Q: What surface does this antibody Fv cover on its target, a PIN domain nuclease from unclassified Candidatus Bathyarchaeota?

Target: MKVIDSSALIKYVAKEENWETVETHIKEGCKTLELAIKETANALAKKTLKNEVTVELSKEIIAHLPKIVKIAPQTEQIPKALEIAAKHKITIYDALFIALAVNTSQQLLTSDEKQAGISEKYVTTILIL

Starting antibody: VH: EVQLVQSGAEVKKPGESLRISCKGSGYTFKNYYITWVRQMPGKGLEWMGRIDPANSKTNYSPSFQGHVTISADKSISTAYLQWSSLKASDTAMYYCARANHPNFSALDYWGQGTLVTVSS VL: DIQMTQSPSSLSASVGDRVTITCRASQSINNYLNWYQQKPGKAPKLLIYAADSLQSGVPSRFSGSGSGTDFTLTISSLQPEDFATYYCQQGYSSPYITFGQGTKVEIK

Co-folded model of the target and the binder:
């Protein structure tokens, strides 16, 4: 079981470069936060404005996500996330995924180099570019 | 309404070439993988391979690699299955089916099938 | 290579019976298991995806369960239109998928 953040989840959903590697990890088991679902929906909304995906397909994708990743409690991560965000001068939103991985003693899967650089100080981190 | 409509039945001789088609309608064709499935008479379902119509990337079952060619023309919402040289053992029903991302493995809509008969 | 084994290969049942079909994977496939129904001369139809999710338009008497290696399709009260062959299929080893050998449900 690994924690997956929004950047890696979006890479998978949008079939960005190396999305197949993210798929392998998802199929082995991943958990995330409700925030990642919302950020994925926002990324798909931007793609619909560019005519890269339809609203109908985007709704299908979003409905499927809870069947392929587990949604962990978000509020319980906030105290640790605040500590991480303050120390590394990042948003609470980014720190929440690191906090989840720390609090559950699990690896973090990310596609964001800055996120990986901070996360490596706390947990084993898998970076997929 | 999502539909996959396949070309009609074919009767062929060993060594002849054949291309059968699968036309999608009622959805954005390039956004979904097209999968080909063989069913030999009285037998179960066998996965042959798939294509991403957006970029023509294919993946083949090892059993069919080099024996068939899967292609697509997204401008006419059509996928193809092709043999350069048919064998009698190619006698079967052939289905196309689509899969949606991110669950490429679930085949949610199927064509009606194309019966291919290869006899000497 | 992931092998899918269905049990039984065939069964006979009466209208109104509860029917259970099992599918076993040679390794863990998490919840990446789909079920299909095929009537004679017809294309397969997706019933269940992700082990337990009912496809749109499929009657609620169909249900799926299981995870890992052992999966079950249940028909709570068999109807005349349910006499068909049922296939399980794994989607774990993408791009490769594997079907089970099928289970034929016949009129008793």
């Amino acid at each position: 079981m690994k924690v997956i953040d929004s950047s890696a989840l979006i890479k998978y959903v949008a079939k960005e470069e190396n999305w197949e590697t993210v798929e392998t990890h998802i199929k082995e088991g991943c958990k995330t936060l409700e925030l990642a679902i919302k950020e994925t929906a926002n990324a798909l909304a931007k793609k619909t404005l560019k005519n890269e995906v339809t609203v109908e397909l985007s709704k299908e994708i979003i409905a499927h996500l809870p069947k392929i990743v587990k949604i962990a409690p978000q509020t319980e991560q906030i105290p640790k996330a605040l500590e991480i965000a303050a120390k590394h001068k990042i948003t609470i939103y980014d720190a929440l995924f690191i906090a989840l991985a720390v609090n559950t003693s699990q690896q973090l899967l990310t596609s964001d180099e800055k996120q990986a650089g901070i996360s490596e100080k706390y947990v084993t981190t898998i970076l997929i570019l | 309404e999502v539909q996959l409509v396949q070309s009609g039945a074919e009767v062929k001789k060993p060594g002849e070439s054949l291309r059968i088609s699968c036309k999608g309608s009622g959805y954005t064709f390039k956004n979904y993988y097209i999968t080909w499935v063989r069913q030999m008479p009285g037998k179960g379902l066998e996965w042959m391979g798939r294509i991403d119509p957006a970029n023509s990337k294919t993946n083949y079952s090892p059993s069919f690699q080099g024996h068939v060619t899967i292609s697509a023309d997204k401008s006419i919402s059509t996928a193809y299955l092709q043999w350069s040289s048919l064998k009698a053992s190619d006698t079967a029903m052939y289905y196309c089916a689509r899969a949606n991302h991110p669950n490429f493995s679930a085949l949610d809509y199927w064509g009606q099938g194309t019966l291919v008969t290869v006899s000497s | 290579d992931i092998q899918m084994t269905q049990s039984p290969s065939s069964l006979s049942a009466s209208v109104g019976d509860r029917v259970t079909i099992t599918c076993r994977a040679s390794q863990s496939i998490n919840n990446y298991l789909n079920w299909y129904q095929q009537k004679p001369g017809k294309a397969p139809k997706l019933l269940i995806y992700a082990a337990d999710s009912l496809q749109s338009g499929v009657p609620s008497r169909f249900s799926g369960s299981g995870s890992g290696t052992d999966f079950t399709l249940t028909i709570s009260s068999l109807q005349p239109e349910d006499f068909a062959t049922y296939y399980c299929q794994q989607g774990y080893s993408s791009p490769y998928i594997t079907f089970g050998q099928g289970t034929k449900v016949e009129i008793k």

A: A mostly helical face, where Tyr12, Trp19, Leu57, Ile61 and Ile68 lie among the more polar Lys15, Lys27, Glu60, His64 and Lys67. Every structure and outcome here is computed, and none is measured. Antibody residues are marked heavy or light, and unmarked ones are the target's. Numbering is sequential along each chain.

Q: Light Tyr32 rests against Lys27. Would light Tyr32 to Asp disrupt binding?

A: Yes, predicted binding weakens, so the starting design remains the parent, the best so far on which each trial builds. The aspartate forms a salt bridge with Lys27, but an exposed charge pair may be worth less than a ring lying against the lysine.

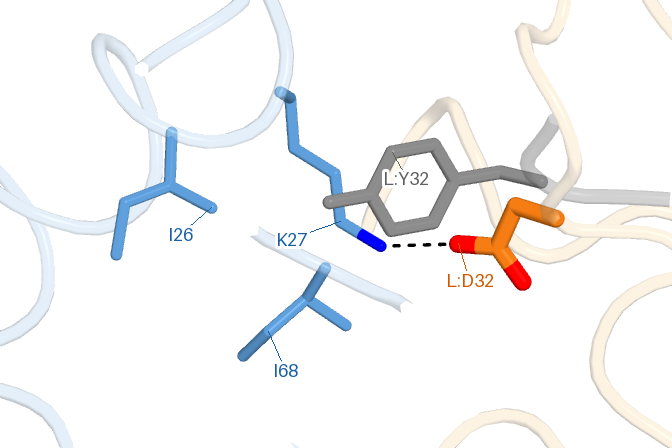
Light Tyr32 to Asp near Ile26, Lys27 and Ile68, with the old side chain gray, the new one orange and target residues blue. Dashes in these pictures mark polar contacts in a single prediction; some don't hold up in repeat predictions, and the text doesn't count them.

Q: Heavy Asn103 touches His64, light Asn31 hydrogen-bonds to the Lys67 backbone, and light Tyr49 contacts both residues. Is combining heavy Asn103 to His, light Asn31 to Trp and light Tyr49 to Gln worthwhile for tighter binding?

A: No, it is predicted to bind far worse. The antibody cannot be placed reliably, so there are no contacts to show which replacement is responsible.

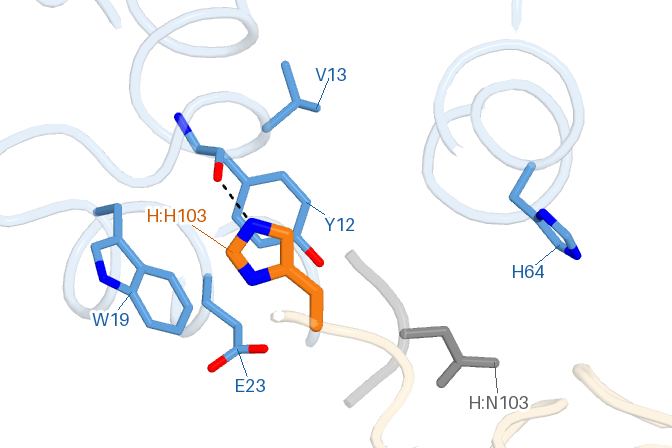
Heavy Asn103 to His, with target Tyr12, Trp19, Glu23 and His64.

Q: Heavy Pro102 sits against Tyr12, Ile61 and Ile68, while heavy Phe104 has no lasting contact. With heavy Pro102 to Leu and heavy Phe104 to Gly, does the antibody hold on differently?

A: Yes, its modelled hold loosens, although leucine adds Val13 to the proline's contacts. Glycine makes no stable contact. Losing proline and gaining glycine together may leave this loop, CDR-H3, too flexible.

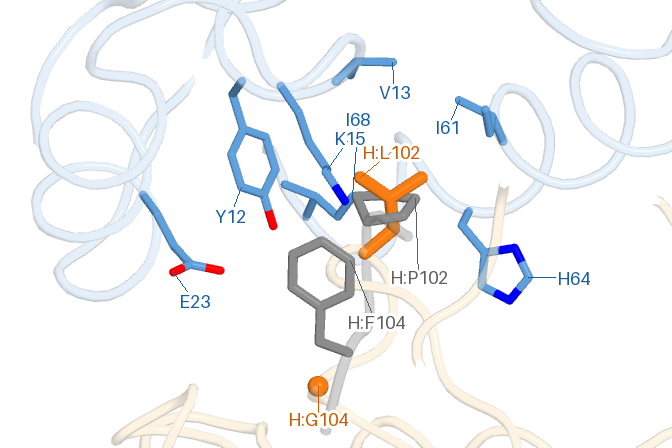
Heavy Pro102 to Leu and heavy Phe104 to Gly, with target Tyr12, Val13, Ile61 and Ile68.

Q: Heavy His101 touches Tyr12, Lys15 and Trp19 and hydrogen-bonds to the Tyr12 backbone. Which binds more tightly, the parent or a variant with heavy His101 to Ile, heavy Pro102 to Leu and light Asn31 to Glu?

A: The parent, by prediction. Leucine again reaches Val13, but isoleucine loses Tyr12, glutamate loses the bond to the Lys67 backbone, and a salt bridge from heavy Lys57 to Glu20 disappears. Those losses probably outweigh the added packing.

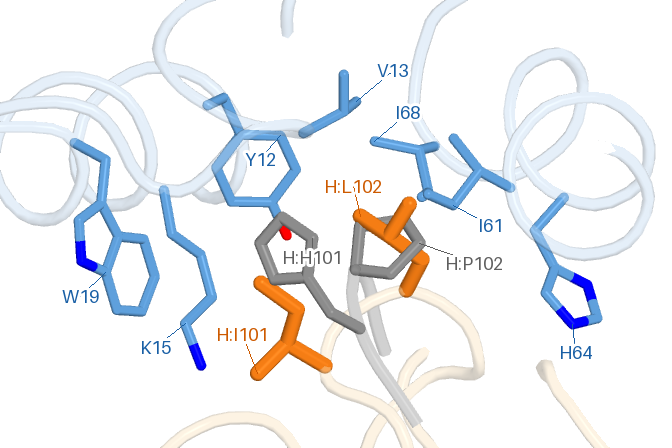
Heavy His101 to Ile and heavy Pro102 to Leu, with target Tyr12, Val13, Lys15 and Trp19.

Q: Heavy Asn31 lies against Leu57, and heavy Asn103 against His64. What do heavy Asn31 to Asp and heavy Asn103 to Lys do to affinity?

A: They raise predicted affinity, and both enter the parent. The old contacts persist, and the lysine adds a salt bridge to Glu60. Its reach and positive charge may explain the gain, though this trial does not separate the two replacements.

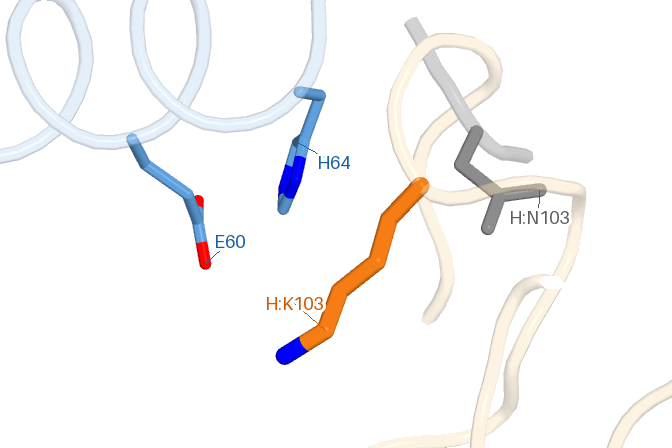
Heavy Asn103 to Lys, with target Glu60 and His64.

Q: Light Tyr49 now leans on His64, and light Gly91 grazes Lys27. Is the effect of light Tyr49 to Thr with light Gly91 to Ser positive, negative or null?

A: Strongly negative in the prediction. Threonine leaves His64 and only brushes Lys67, while serine adds little at Lys27. Heavy His101 also loses Tyr12 and Trp19, suggesting that these light positions help seat CDR-H3.

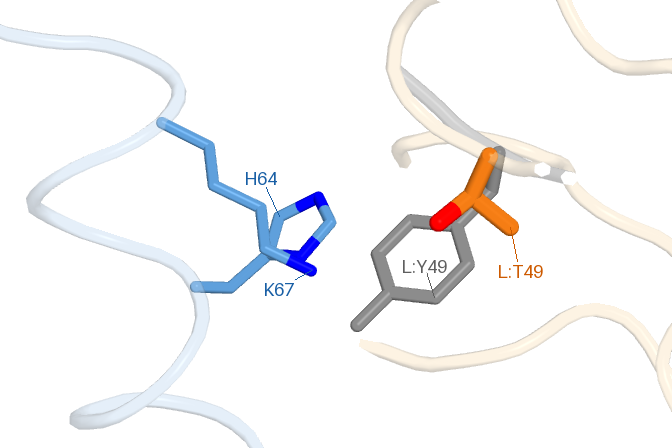
Light Tyr49 to Thr, with target His64 and Lys67.

Q: Heavy Tyr32 contacts Leu57 and hydrogen-bonds to Glu60. Would heavy Tyr32 to Arg disrupt binding?

A: Yes, predicted binding suffers badly, and no dependable bound arrangement emerges. Arginine could in principle pair with Glu60, but a flexible, charged side chain may be a poor substitute for a ring beside Leu57.

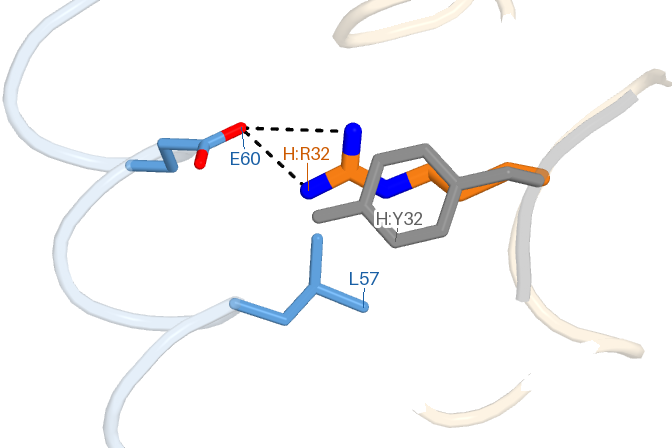
Heavy Tyr32 to Arg, with target Leu57 and Glu60.

Q: Light Tyr92 holds Lys27 through packing and a backbone hydrogen bond. Is light Tyr92 to Arg, together with heavy Tyr32 to Gly, worth synthesizing for tighter binding?

A: No, it is expected to bind worse. Arginine keeps both Lys27 contacts, whereas glycine gives up Leu57 and Glu60. The missing heavy-chain ring is the likelier cause, though a positive charge beside Lys27 could contribute.

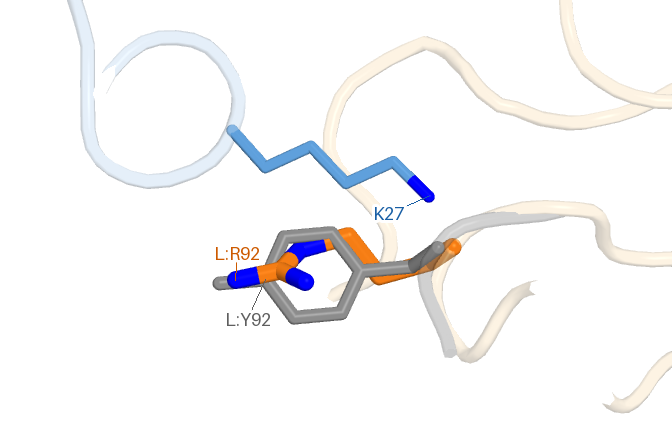
Light Tyr92 to Arg, with target Lys27.

Q: Heavy Asp31 touches Leu57, light Ser53 touches Lys67, and light Tyr92 touches Lys27. Do heavy Asp31 to Gln, light Ser53 to Leu and light Tyr92 to Ile change the hold?

A: Yes, the computed hold is weaker. All those contacts survive, and glutamine adds Val53 and a hydrogen bond to the Glu52 backbone, so the contacts do not explain the decline.

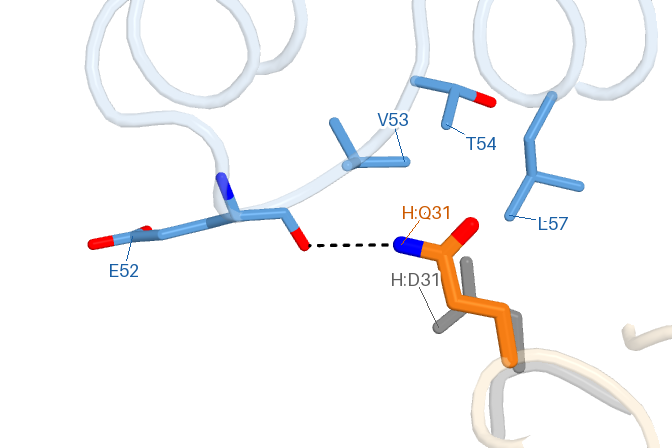
Heavy Asp31 to Gln, with target Glu52, Val53 and Leu57.

Q: Heavy Ser105 has no consistent partner on the target. Which binds more tightly, heavy Ser105 to Tyr or the parent?

A: The variant is predicted to, and it becomes the parent. Tyrosine lies against Glu23 and hydrogen-bonds to it, apparently spanning a gap that serine cannot. The gain comes despite heavy Tyr32 slipping off Leu57.

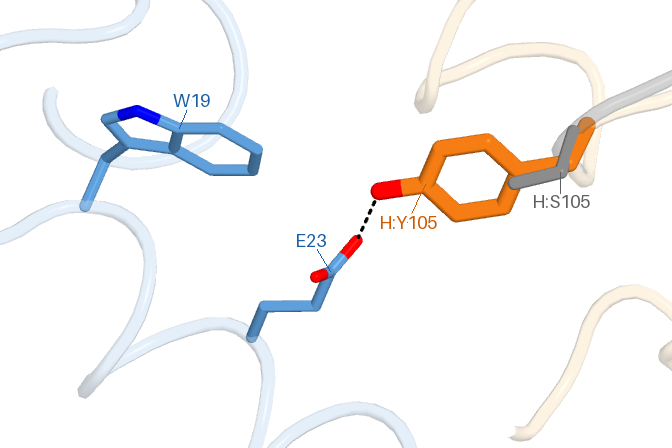
Heavy Ser105 to Tyr, with target Trp19 and Glu23.

Q: Heavy Tyr33 hydrogen-bonds to Lys15. Is the effect of heavy Tyr33 to Phe positive, negative or null?

A: About null in the prediction, so the parent stays. Phenylalanine loses that bond but settles against Trp19, perhaps an even trade.

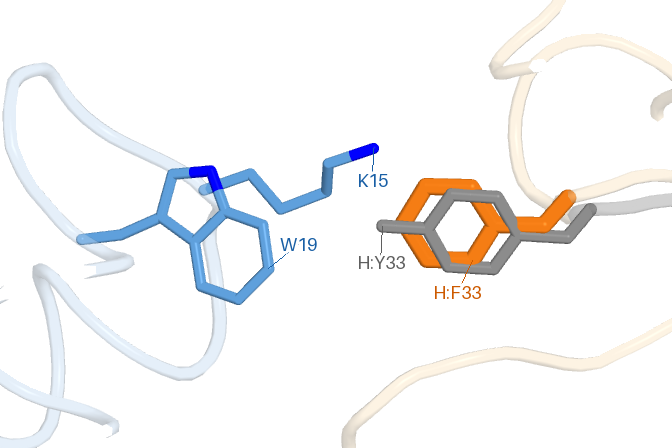
Heavy Tyr33 to Phe, with target Lys15 and Trp19.

Q: Would heavy Tyr105 to Phe, at the position bonded to Glu23, disrupt binding?

A: Yes, modelled binding drops. Phenylalanine hardly reaches Glu23. Since both it and serine fare worse than tyrosine, this site seems to need a hydroxyl held well out from the backbone.

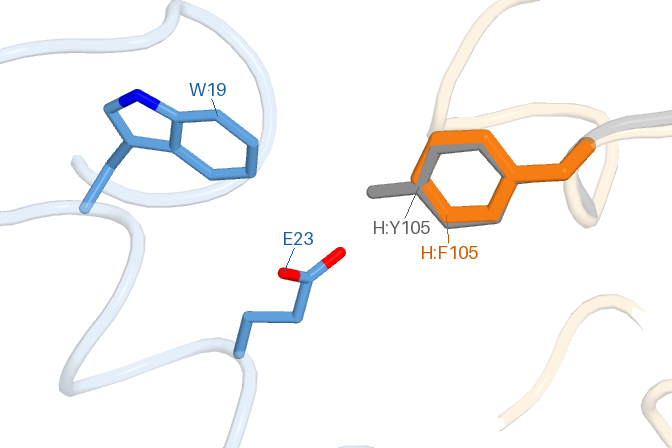
Heavy Tyr105 to Phe, with target Trp19 and Glu23.

Q: In this parent, heavy Lys103 rests on His64. What does heavy Lys103 to Ser do to affinity?

A: It reduces predicted affinity. Serine scarcely meets His64, and new contacts elsewhere, including a bond from heavy Asn100 to Glu60, do not make up the difference. The lysine shows no Glu60 salt bridge in this parent, so its length may matter apart from its charge.

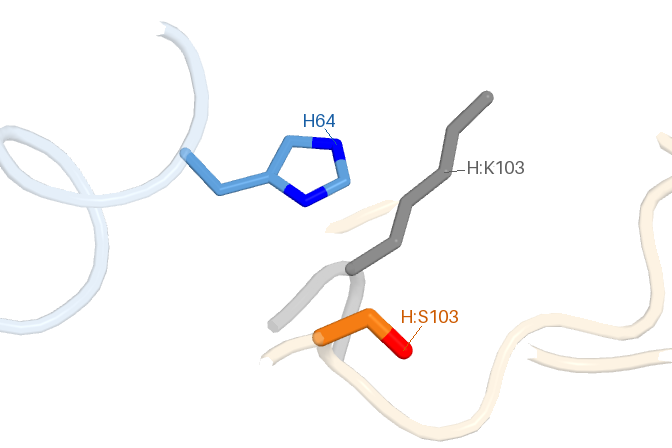
Heavy Lys103 to Ser, with target His64.

Q: Heavy Asp31 contacts Leu57, heavy Pro102 now contacts just Ile61, and heavy Lys103 contacts His64. Is a variant with heavy Asp31 to Asn, heavy Pro102 to Leu and heavy Lys103 to Pro worth making?

A: No, it is expected to bind much worse. Asparagine keeps Leu57 and leucine spreads over Tyr12, Ile61, His64 and Ile68, but the new proline meets Lys27 and Ile68 instead of His64. Its constrained backbone may distort the loop.

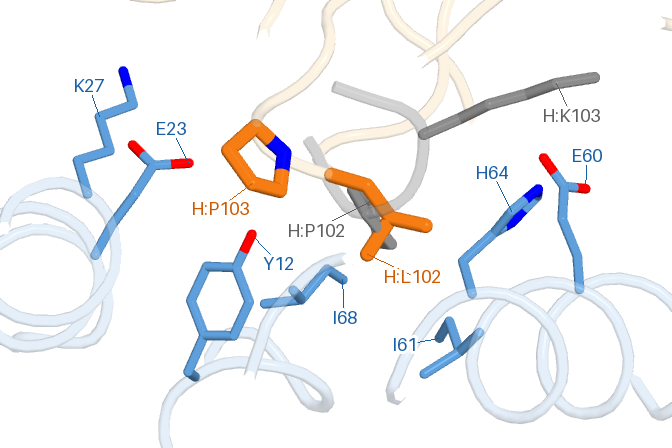
Heavy Pro102 to Leu and heavy Lys103 to Pro, with target Tyr12, Lys27, Ile61, His64 and Ile68.

Q: Suppose heavy Asp31 to Asn and heavy Pro102 to Leu come instead with light Tyr92 to Phe, beside Lys27. Does the antibody hold on differently?

A: Not really. The predicted hold is about the same, and the parent stays. Leu57 and Lys27 remain in contact, and leucine covers Tyr12, Val13, Ile61 and Ile68. This points to heavy Lys103 to Pro as the likely problem in the previous trial.

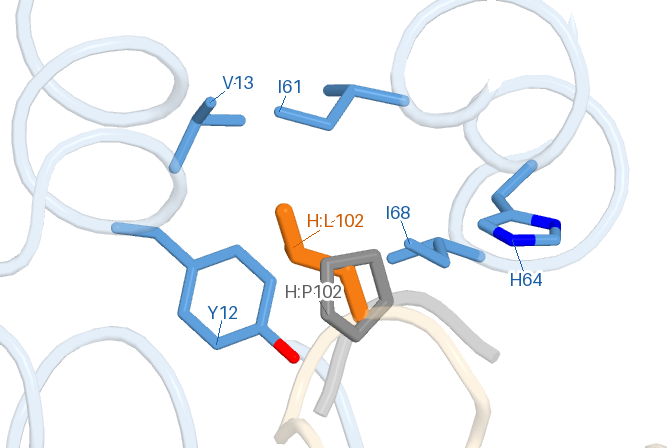
Heavy Pro102 to Leu, with target Tyr12, Val13, Ile61 and Ile68.

Q: Heavy Asn100 skims Leu57, heavy Pro102 touches Ile61, and heavy Phe104 now lies on Lys67 and Ile68. Which binds more tightly, the parent or a variant with heavy Asn100 to Phe, heavy Pro102 to Leu and heavy Phe104 to Tyr?

A: The variant, by prediction, and all three replacements carry forward. Phenylalanine covers Leu57, Glu60 and His64, leucine meets Tyr12, Val13, Ile61 and His64, and tyrosine adds a hydrogen bond to the Lys67 backbone. Fuller coverage of the helices probably outweighs several lost light-chain contacts with Lys67, but no single replacement can take the credit.

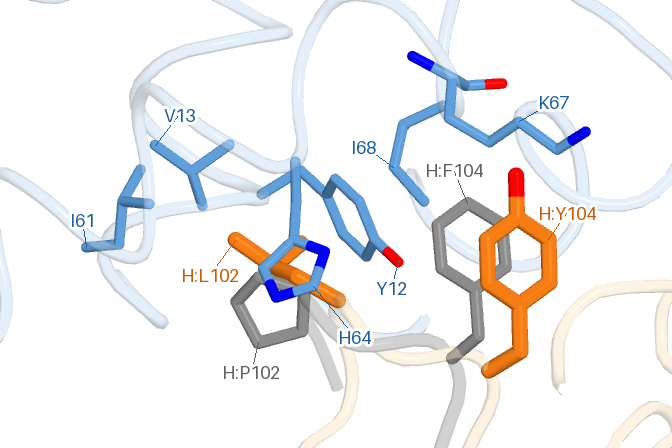
Heavy Pro102 to Leu and heavy Phe104 to Tyr, with target Tyr12, Val13, Ile61, His64 and Lys67.

Q: Heavy Tyr32 now presses against Glu60 and hydrogen-bonds to it. Is the effect of heavy Tyr32 to Phe positive, negative or null?

A: Essentially null as computed, so tyrosine stays. Phenylalanine exchanges Glu60 for Leu57. Taken with the arginine and glycine variants, this suggests that the ring matters more than its hydroxyl.

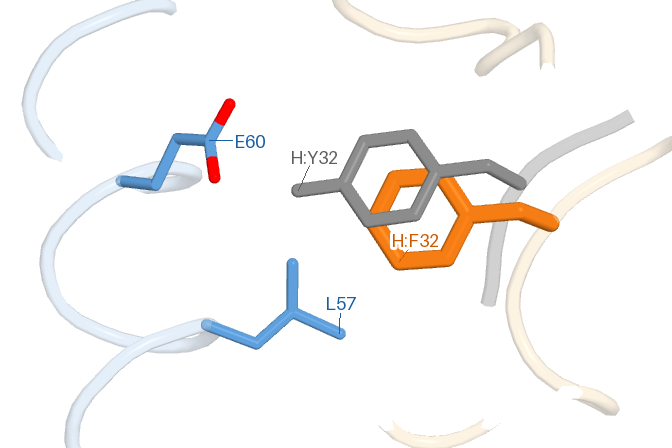
Heavy Tyr32 to Phe, with target Leu57 and Glu60.

Q: Which design is best overall?

A: The one carrying heavy-chain replacements Asn31 to Asp, Asn100 to Phe, Pro102 to Leu, Asn103 to Lys, Phe104 to Tyr and Ser105 to Tyr. It is predicted to bind far better than the start, with a confidently modelled interface.

Final antibody: VH: EVQLVQSGAEVKKPGESLRISCKGSGYTFKDYYITWVRQMPGKGLEWMGRIDPANSKTNYSPSFQGHVTISADKSISTAYLQWSSLKASDTAMYYCARAFHLKYYALDYWGQGTLVTVSS VL: DIQMTQSPSSLSASVGDRVTITCRASQSINNYLNWYQQKPGKAPKLLIYAADSLQSGVPSRFSGSGSGTDFTLTISSLQPEDFATYYCQQGYSSPYITFGQGTKVEIK

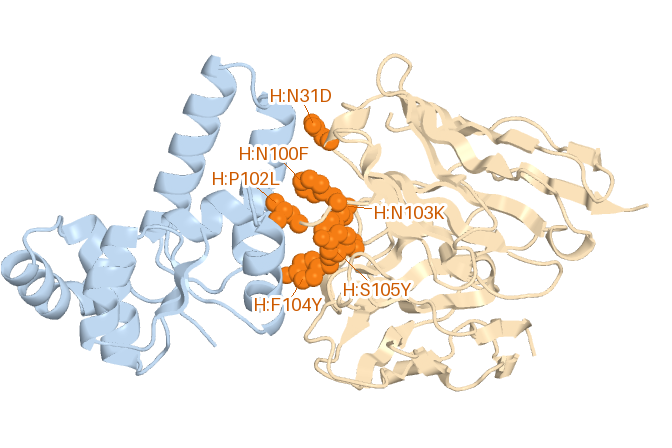
The final complex, with the target pale blue, the antibody pale orange and side chains that differ from the start as orange spheres.

Q: What does this target want from a binder?

A: The predictions favor an interface carried by CDR-H3, with heavy His101 bonded to the Tyr12 backbone, a long side chain such as heavy Lys103 against His64, and the hydroxyl of heavy Tyr105 reaching Glu23. Heavy Phe100, heavy Leu102 and heavy Tyr104 are favored as a set that covers the largely hydrophobic patch, though the leucine brings no gain in its other combinations. Around that loop, aromatic rings appear preferred at heavy 32, light 32 and probably light 49.

The predictions argue against arginine at heavy 32 and aspartate at light 32, despite opposite charges nearby. Less certainly, since they come with other replacements, proline at heavy 103 and glycine at heavy 104 also look best avoided.